Client: This site on a bacterial aminoglycoside phosphotransferase mixes charged side chains with aromatic and aliphatic ones, across helices and strands. How does an antibody Fv cover the greasy parts without burying charges unpaired?

Target: MNLGEPMAKGNTAEIYLYDNKIVKLFKEYLPGTESMNEAKKQKYAYSCGLPVPNVFEVTKIHDRQAIIMEYVKGVS

Starting Fv: VH: EVQLVESGGGLVQPGGSLRLSCAASGFTFSNSYIHWVRQSPGKGLEWVARIFPEPSFTRYADSVKGRFTISADTSKNTAYLQMNSLRAEDTAIYYCSRPEYSRGRDLDYWGQGTLVTVSS VL: DIQMTQSPILLSASVGDRVTITCRASQDIFFALAWYQQRTNGSPRLLIYSANKLHSGVPSRFSGSRSGTDFTLTISSLQPEDIADYYCQQDDLTSYTFGAGTKVEIK

Co-folded model of the target and the binder:
């Protein structure tokens, strides 16, 4: 799977646009539970009506933790 | 119009195998999750597996891990559930289902189901 | 795993009655709960998502509410076409968990 160039980089993760979805790819040094913990917080915030992207999936891409989420145009 | 049509159900002996198909139409197949959910006689609903066809991401319920494989053929707009090492407790009506894209996870559309009976 | 305890198992009511069905989650799931209807010989149909949001095309007599880990589906005035089994469902990102179901019938 080739994600191309990230649309954003930070200390903990890189953000990609892939096939009209957002892929948040976590840095390798982070604990193995980091992506799932973050995704659960975001999903529950979404369920409460907060304006956050919906979480589609928590997975690994090339052995790195990843969250797949809704692409909301005009929001990063 | 979104349609999901399951097929491939039938009678099978314990330890046997069966492959279910979910033929999909009315939406962009490569851009949508497909789930399998089963309903046992006298029991409620149990989620089984999901796939996002491209790129392929899969997830399974613990009760079927290692025995069932979900797959998809985007050229045929069809998802599959390969069921191996079948047990009596796998007897159920098997539904395929998909969410609306923007919600991503609620099961908005359902097929009519296909019956799998695992019995001697 | 998060357990969903649904009650009652069977509910008999008259046409026009207010009907309530309850699900309790074993952990706080905030508003991440959905309700489904399944008529005899039919497939499940999404009614309510995010605990209290009405799915498109669902009659307004259906509503959902949350109090802590207790969730309620309400039918404000039961109609003959509402004879069905009803299921709650939570989603913890690893799997979906359904309640055991409530059969609603007309007495």
């Amino acid at each position: 799977m080739n994600l191309g160039e990230p649309m954003a980089k930070g200390n903990t993760a890189e953000i990609y646009l892939y096939d009209n979805k957002i892929v948040k790819l976590f840095k390798e040094y982070l604990p193995g539970t980091e992506s799932m913990n973050e995704a659960k917080k975001q999903k529950y915030a979404y369920s409460c009506g907060l304006p956050v992207p919906n979480v589609f999936e928590v997975t690994k891409i090339h052995d790195r933790q990843a969250i797949i989420m809704e692409y909301v145009k005009g929001v990063s | 119009e979104v349609q999901l049509v399951e097929s491939g159900g039938g009678l099978v002996q314990p330890g046997g195998s069966l492959r279910l198909s979910c033929a999909a139409s009315g939406f962009t197949f490569s851009n949508s999750y497909i789930h399998w959910v089963r309903q046992s006689p006298g029991k409620g609903l149990e989620w089984v597996a999901r796939i996002f066809p491209e790129p392929s991401f899969t997830r399974y319920a613990d009760s079927v891990k290692g025995r069932f494989t979900i797959s998809a053929d985007t050229s045929k707009n069809t998802a599959y559930l390969q069921m191996n090492s079948l047990r009596a407790e796998d007897t159920a009506i098997y539904y395929c289902s998909r969410p609306e894209y923007s919600r991503g996870r609620d099961l908005d559309y359902w097929g009519q189901g296909t019956l799998v009976t695992v019995s001697s | 795993d998060i357990q969903m305890t649904q009650s009652p198992i069977l509910l008999s009511a008259s046409v026009g009655d207010r009907v309530t069905i309850t699900c309790r989650a074993s952990q706080d799931i905030f508003f991440a709960l959905a309700w489904y209807q399944q008529r005899t010989n039919g497939s499940p149909r999404l009614l309510i998502y995010s605990a209290n949001k009405l799915h498109s095309g669902v009659p307004s007599r259906f509503s959902g509410s949350r109090s802590g880990t207790d969730f309620t589906l309400t039918i404000s005035s039961l109609q003959p076409e509402d004879i069905a089994d009803y299921y709650c469902q939570q989603d913890d990102l690893t799997s979906y968990t359904f309640g055991a179901g409530t059969k609603v019938e007309i007495k």

Consultant: All structures and binding effects here are computed predictions, and none is measured. H: and L: mark the binder's heavy and light chains, and target residues have no prefix. Numbering is sequential along each chain.

Initially, the heavy chain lies mainly on the strands, around Lys21, Phe56 and Glu57. The light chain covers the helical stretch from Met36 to Cys48. Each step is compared with the incumbent, the best design so far.

Client: What is your best estimate: does H:Y101F + L:A32E strengthen, weaken or preserve binding?

Consultant: It weakens it, by this prediction. In CDR-H3, phenylalanine keeps H:Tyr101's packing against Phe56 but, lacking the hydroxyl, loses the hydrogen bond to the Asn20 backbone. In CDR-L1, glutamate trades L:Ala32's contact with Tyr44 for a salt bridge to Lys43, while L:Phe31 loses its backbone hydrogen bond to Ser47. The new charge pair apparently cannot cover these losses, though either mutation could be responsible.

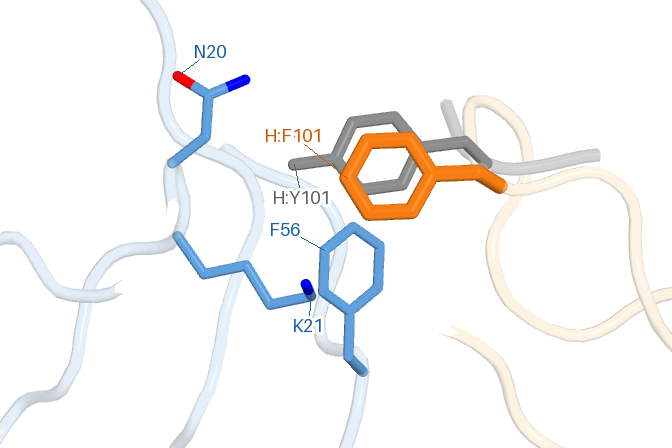
H:Y101F is shown with the old side chain gray, the new one orange, and target residues Asn20, Lys21 and Phe56 blue. Throughout, dashed lines are the polar contacts of just the one model drawn; the discussion ignores those that don't recur across predictions.

Client: Does H:P55G + L:A32M improve recognition of the target?

Consultant: No, predicted recognition worsens greatly. H:Pro55 in CDR-H2 rests against Met1 and Tyr18, and L:Ala32 against Tyr44, but the variant has no reliable placement to compare. Glycine may loosen its loop, or methionine may crowd the helix.

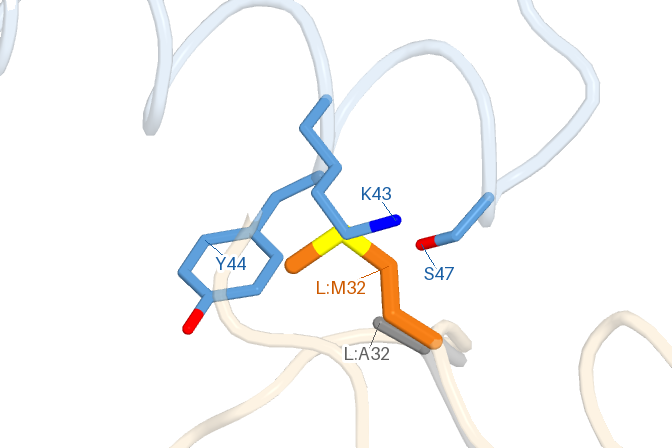
L:A32M is overlaid on the earlier pose, beside Lys43, Tyr44 and Ser47.

Client: Describe how H:R103Y + L:A32E binds compared with the incumbent.

Consultant: Far more weakly, as modelled. The incumbent's H:Arg103, in CDR-H3, hydrogen-bonds to Asn54 through its backbone. The variant's pose is too uncertain to reveal what becomes of that bond or the Tyr44 contact. L:Ala32 may need to stay small, but none of these steps changes it alone.

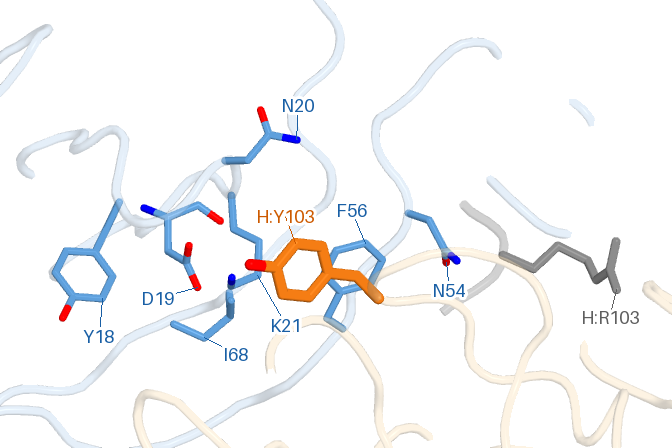
H:R103Y is overlaid on the earlier pose, with Lys21, Asn54 and Phe56 among its surroundings.

Client: Gain, loss or no change from H:F57Y + L:F31E?

Consultant: A large predicted loss, with no dependable pose. H:Phe57 in CDR-H2 lies against Thr59, Ile61 and Ile68, and L:Phe31 against Ser47 and Cys48. Burying a hydroxyl or a charge on these uncharged patches could be costly.

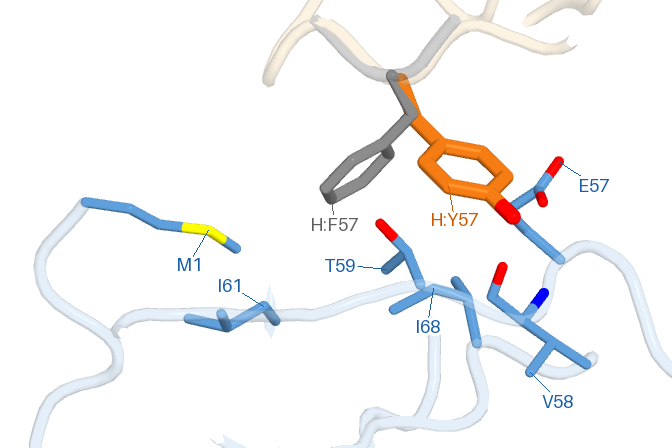
H:F57Y is overlaid on the earlier pose, near Thr59, Ile61 and Ile68.

Client: Quick check on H:R50K: gain, loss or wash?

Consultant: A loss, predicted to be large. H:Arg50 in CDR-H2 forms a salt bridge with Glu57, and the lysine variant cannot be placed with confidence. Since the charge is kept, arginine's reach or its flat, hydrogen-bonding guanidinium group probably matters.

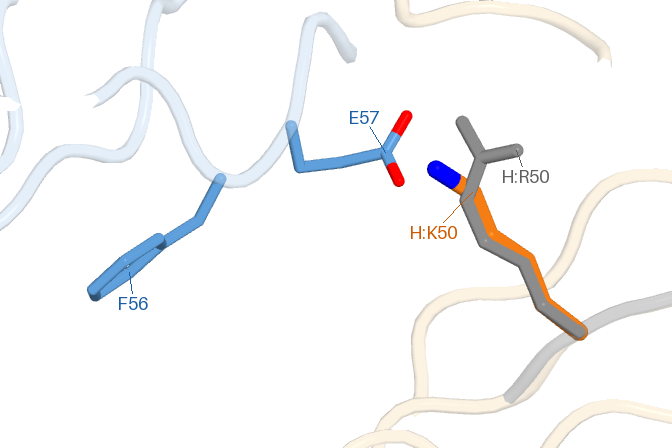
H:R50K is overlaid on the earlier pose, beside Phe56 and Glu57.

Client: Should we consider L:F30Y a downgrade?

Consultant: No, essentially a lateral move in the predictions. Either ring at this CDR-L1 position covers Tyr44 and Cys48, and the hydroxyl adds nothing evident. The starting design remains the incumbent.

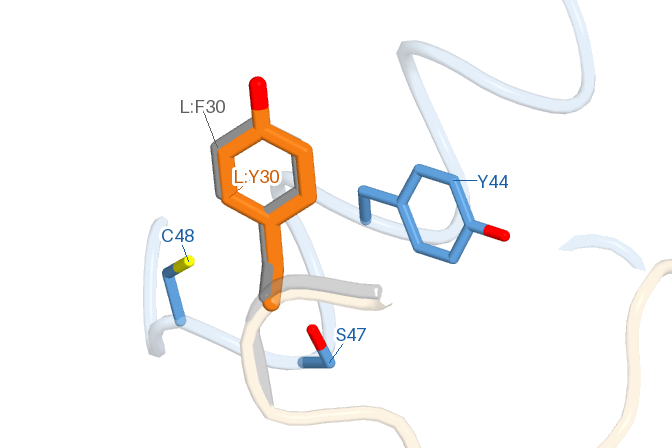
L:F30Y is shown with Tyr44, Ser47 and Cys48.

Client: Would you estimate that H:F52S strengthens, weakens or preserves binding?

Consultant: It strengthens predicted binding and is carried forward. H:Phe52 in CDR-H2 leans on Lys21, whereas serine only grazes Glu57. H:Pro55 also loses Tyr18, and H:Phe57 loses Ile68, so the contacts do not explain the gain.

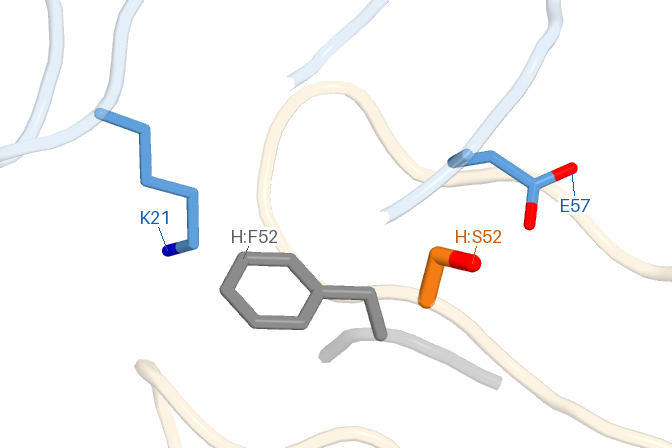
H:F52S is shown with Lys21 and Glu57.

Client: Does H:E54F improve recognition?

Consultant: No, computed recognition is about the same, so the incumbent stays. H:Glu54 in CDR-H2 merely brushes Met1 and Tyr18, while phenylalanine packs against both, plus Lys21, Val23 and Ile68. However, H:Arg59 loses its salt bridge to Glu57, which may cancel the benefit.

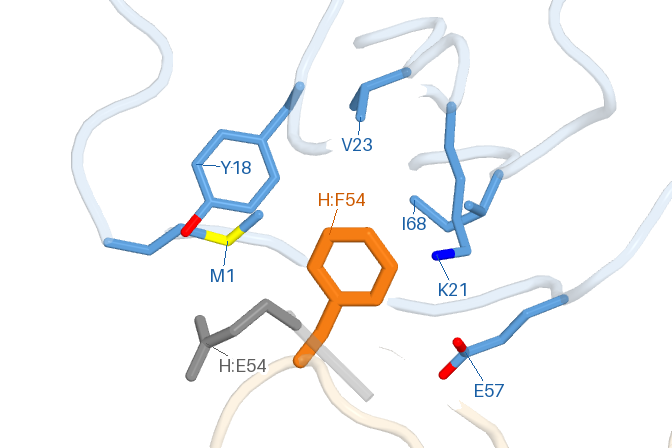
H:E54F appears among Met1, Tyr18, Lys21, Val23 and Ile68.

Client: How does H:E54I + L:D91Q bind relative to the incumbent?

Consultant: More weakly, by prediction. H:Ile54 gains contact with Lys21, but in CDR-L3, glutamine gives up L:Asp91's salt bridge to Lys43 and finds no stable partner. The pose shifts, and H:Arg103 loses its bond to Asn54. The lost charge pair is a plausible cause, though this step does not isolate it.

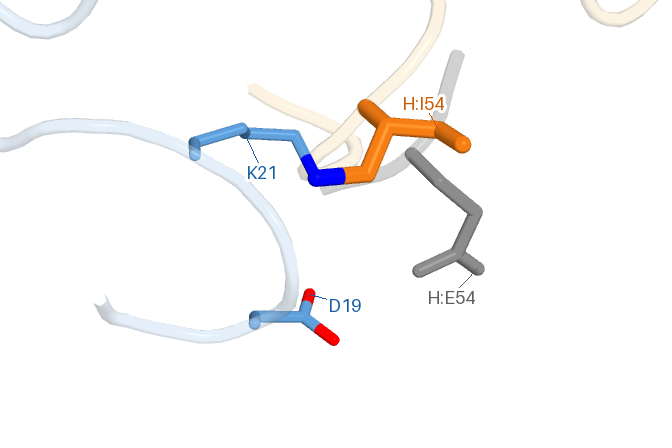
H:E54I is shown near Asp19 and Lys21, with the old binder overlaid on the new pose.

Client: Gain, loss or no change from L:F30I?

Consultant: A predicted loss. Isoleucine keeps Tyr44 but no longer reaches Cys48. Its neighbours suffer too: L:Phe31 loses its backbone bond to Ser47, and L:Ala32 its contact with Tyr44. The ring may help seat the whole loop.

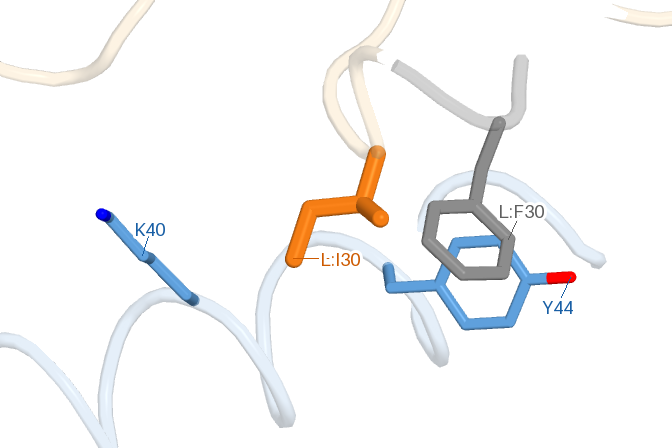
L:F30I is shown near Lys40 and Tyr44, with the old binder overlaid on the new pose.

Client: And L:F30L: gain, loss or wash?

Consultant: A loss, as computed. Leucine touches Lys40 and Tyr44, but the Cys48 contact and L:Phe31's bond to Ser47 again disappear. Tyrosine is tolerated and both aliphatic residues fall short, which suggests that aromatic shape matters beyond greasiness.

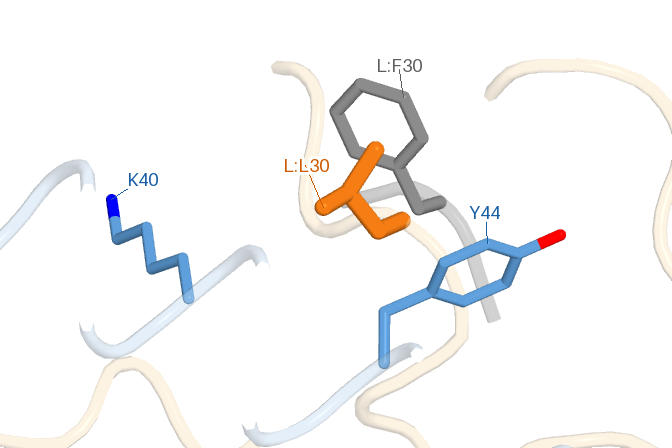
L:F30L is shown near Lys40 and Tyr44, with the old binder overlaid on the new pose.

Client: Is H:R59Y + H:Y101K a downgrade from the incumbent?

Consultant: Yes, a predicted downgrade. In CDR-H2, tyrosine keeps H:Arg59's hydrogen bond to the Val58 backbone, but replaces the Glu57 salt bridge with a hydrogen bond and packing. H:Lys101 holds none of H:Tyr101's contacts with Asn20, Lys21 and Phe56. Either change could account for the result.

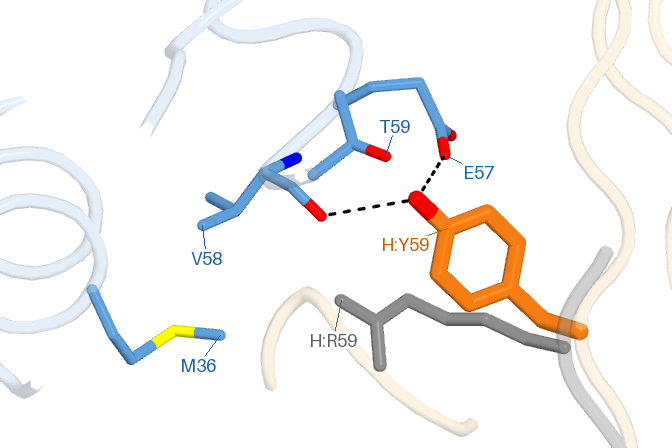
H:R59Y is shown with Glu57, Val58 and Thr59.

Client: Your best estimate for H:P55W + L:F31Y: stronger, weaker or unchanged binding?

Consultant: Stronger, by this prediction, and both mutations join the incumbent. H:Pro55 by now touches Met1, Ile61 and Ile68; tryptophan's broad ring keeps these and adds Tyr18 and Val23. Next door, H:Glu54 gains a salt bridge to Lys21, although it also nears the like-charged Asp19. L:Tyr31 retains phenylalanine's contacts with Ser47 and Cys48. Fuller coverage of the hydrophobic patch may help, but the credit belongs to the pair.

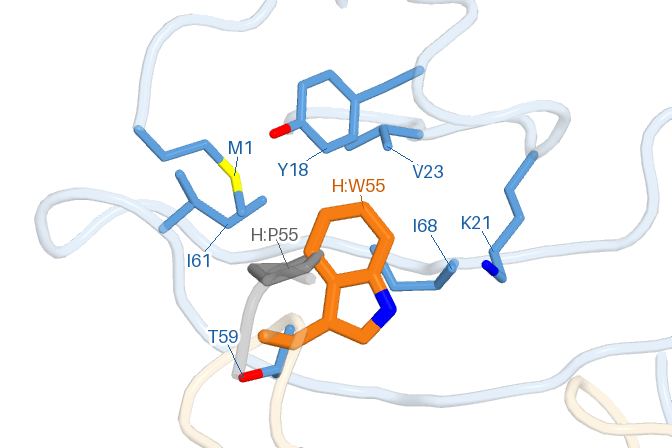
H:P55W appears among Met1, Tyr18, Val23, Ile61 and Ile68.

Client: Does H:G104W confer better recognition?

Consultant: No, modelled recognition worsens. H:Gly104 in CDR-H3 scarcely meets Phe56, while tryptophan packs against it and Lys21, so the contacts alone do not explain the decline. Perhaps the loop needs glycine's backbone freedom.

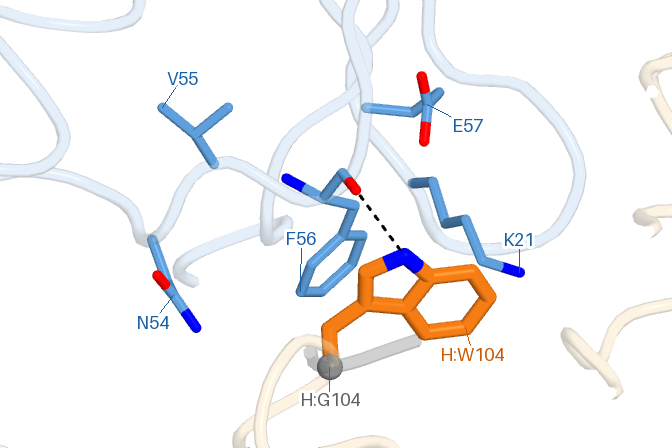
H:G104W is shown with Lys21, Asn54 and Phe56.

Client: Describe how H:Y33S + L:T94V compares with the incumbent.

Consultant: It is predicted to bind far more tightly, and both mutations are kept. In CDR-H1, H:Tyr33 lies against Phe56 and Glu57, whereas serine makes no lasting contact. Meanwhile, H:Ser52 gains a hydrogen bond to Glu57. In CDR-L3, valine touches Met36 as threonine does, with a methyl replacing the hydroxyl. Removing the ring may let polar groups settle around Glu57, and valine may better suit the nonpolar methionine, but their shares cannot be separated.

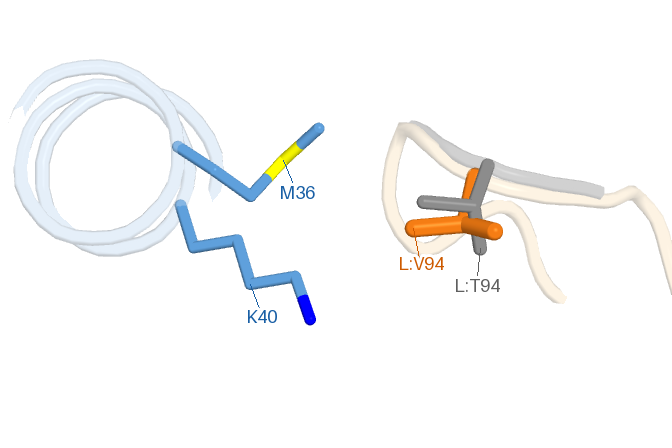
L:T94V is shown with Met36 and Lys40.

Client: Gain, loss or no change from H:G104R + L:I29V?

Consultant: A large computed loss. In this incumbent, the H:Gly104 backbone hydrogen-bonds to Tyr46 and Asn54; arginine loses those bonds and only skims Asn54 and Phe56. In CDR-L1, L:Ile29 and its replacement both make just glancing contact with Tyr44 and Ser47. A need for glycine would fit this result and the tryptophan one, though valine may contribute.

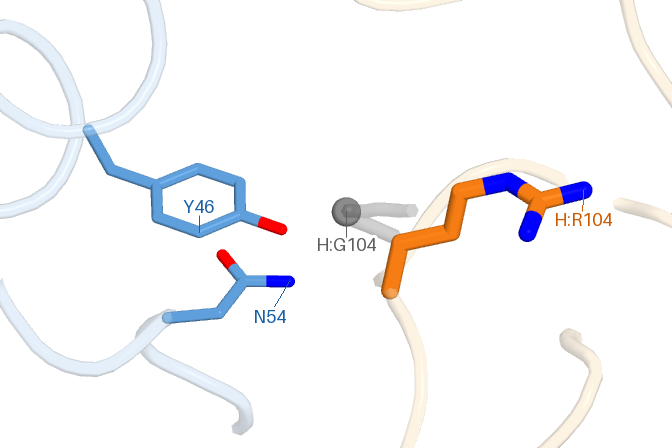
H:G104R is shown with Tyr46 and Asn54.

Client: Quick check on H:E54V: gain, loss or wash?

Consultant: A predicted loss. H:Glu54 now packs against Tyr18 and Asp19 and pairs with Lys21, while valine hardly reaches Tyr18. Those contacts seem to outweigh repulsion from Asp19. The neutral phenylalanine swap differs in adding packing, and in coming before this salt bridge forms.

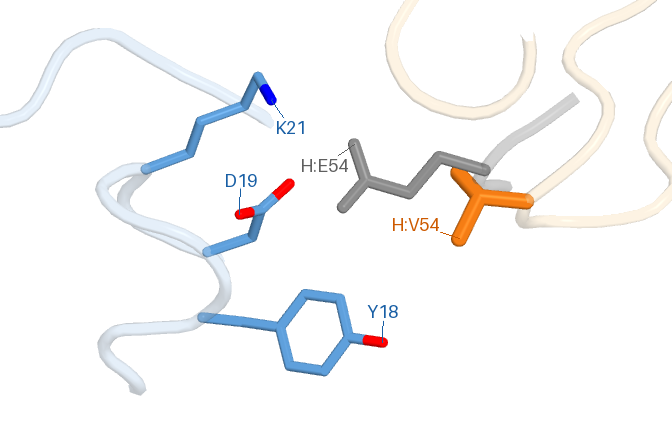
H:E54V is shown with Tyr18, Asp19 and Lys21.

Client: Which design comes out best overall?

Consultant: The one carrying H:Y33S + H:F52S + H:P55W + L:F31Y + L:T94V. It is predicted to bind far better than the start, and its interface is modelled with confidence.

Final Fv: VH: EVQLVESGGGLVQPGGSLRLSCAASGFTFSNSSIHWVRQSPGKGLEWVARISPEWSFTRYADSVKGRFTISADTSKNTAYLQMNSLRAEDTAIYYCSRPEYSRGRDLDYWGQGTLVTVSS VL: DIQMTQSPILLSASVGDRVTITCRASQDIFYALAWYQQRTNGSPRLLIYSANKLHSGVPSRFSGSRSGTDFTLTISSLQPEDIADYYCQQDDLVSYTFGAGTKVEIK

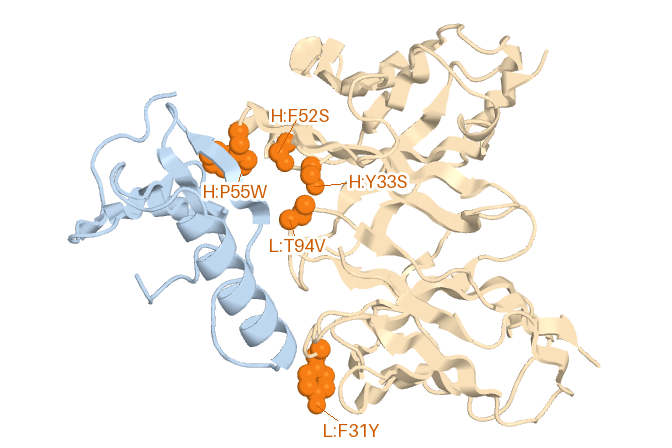
The whole final complex is shown with the target pale blue, the binder pale orange, and side chains that differ from the start as orange spheres.

Client: So what does this target want from a binder?

Consultant: On the strands, the predictions favor polar partners for Glu57: H:Arg50 and H:Arg105 for salt bridges, and small H:Ser52 for a hydrogen bond, with H:Ser33 possibly leaving room. They also favor H:Trp55 across the hydrophobic patch around Val23 and Ile68, H:Glu54 opposite Lys21, H:Tyr101 on Phe56, and H:Gly104 with its backbone against Tyr46 and Asn54.

Along the helix, the favored design places the rings of L:Phe30 and L:Tyr31 over Tyr44, Ser47 and Cys48, beside small L:Ala32. L:Asp91 pairs with Lys43, while aliphatic L:Leu93 and L:Val94 cover the Met36 end.

The predictions argue against lysine for H:Arg50, aliphatic replacements for L:Phe30, bulk at H:Gly104, and valine for H:Glu54. Enlarging L:Ala32, charging L:Tyr31 or neutralizing L:Asp91 also looks risky, though that evidence comes only from paired mutations. Extra contact alone does not reliably improve predicted binding here, and sometimes the smaller side chain does better.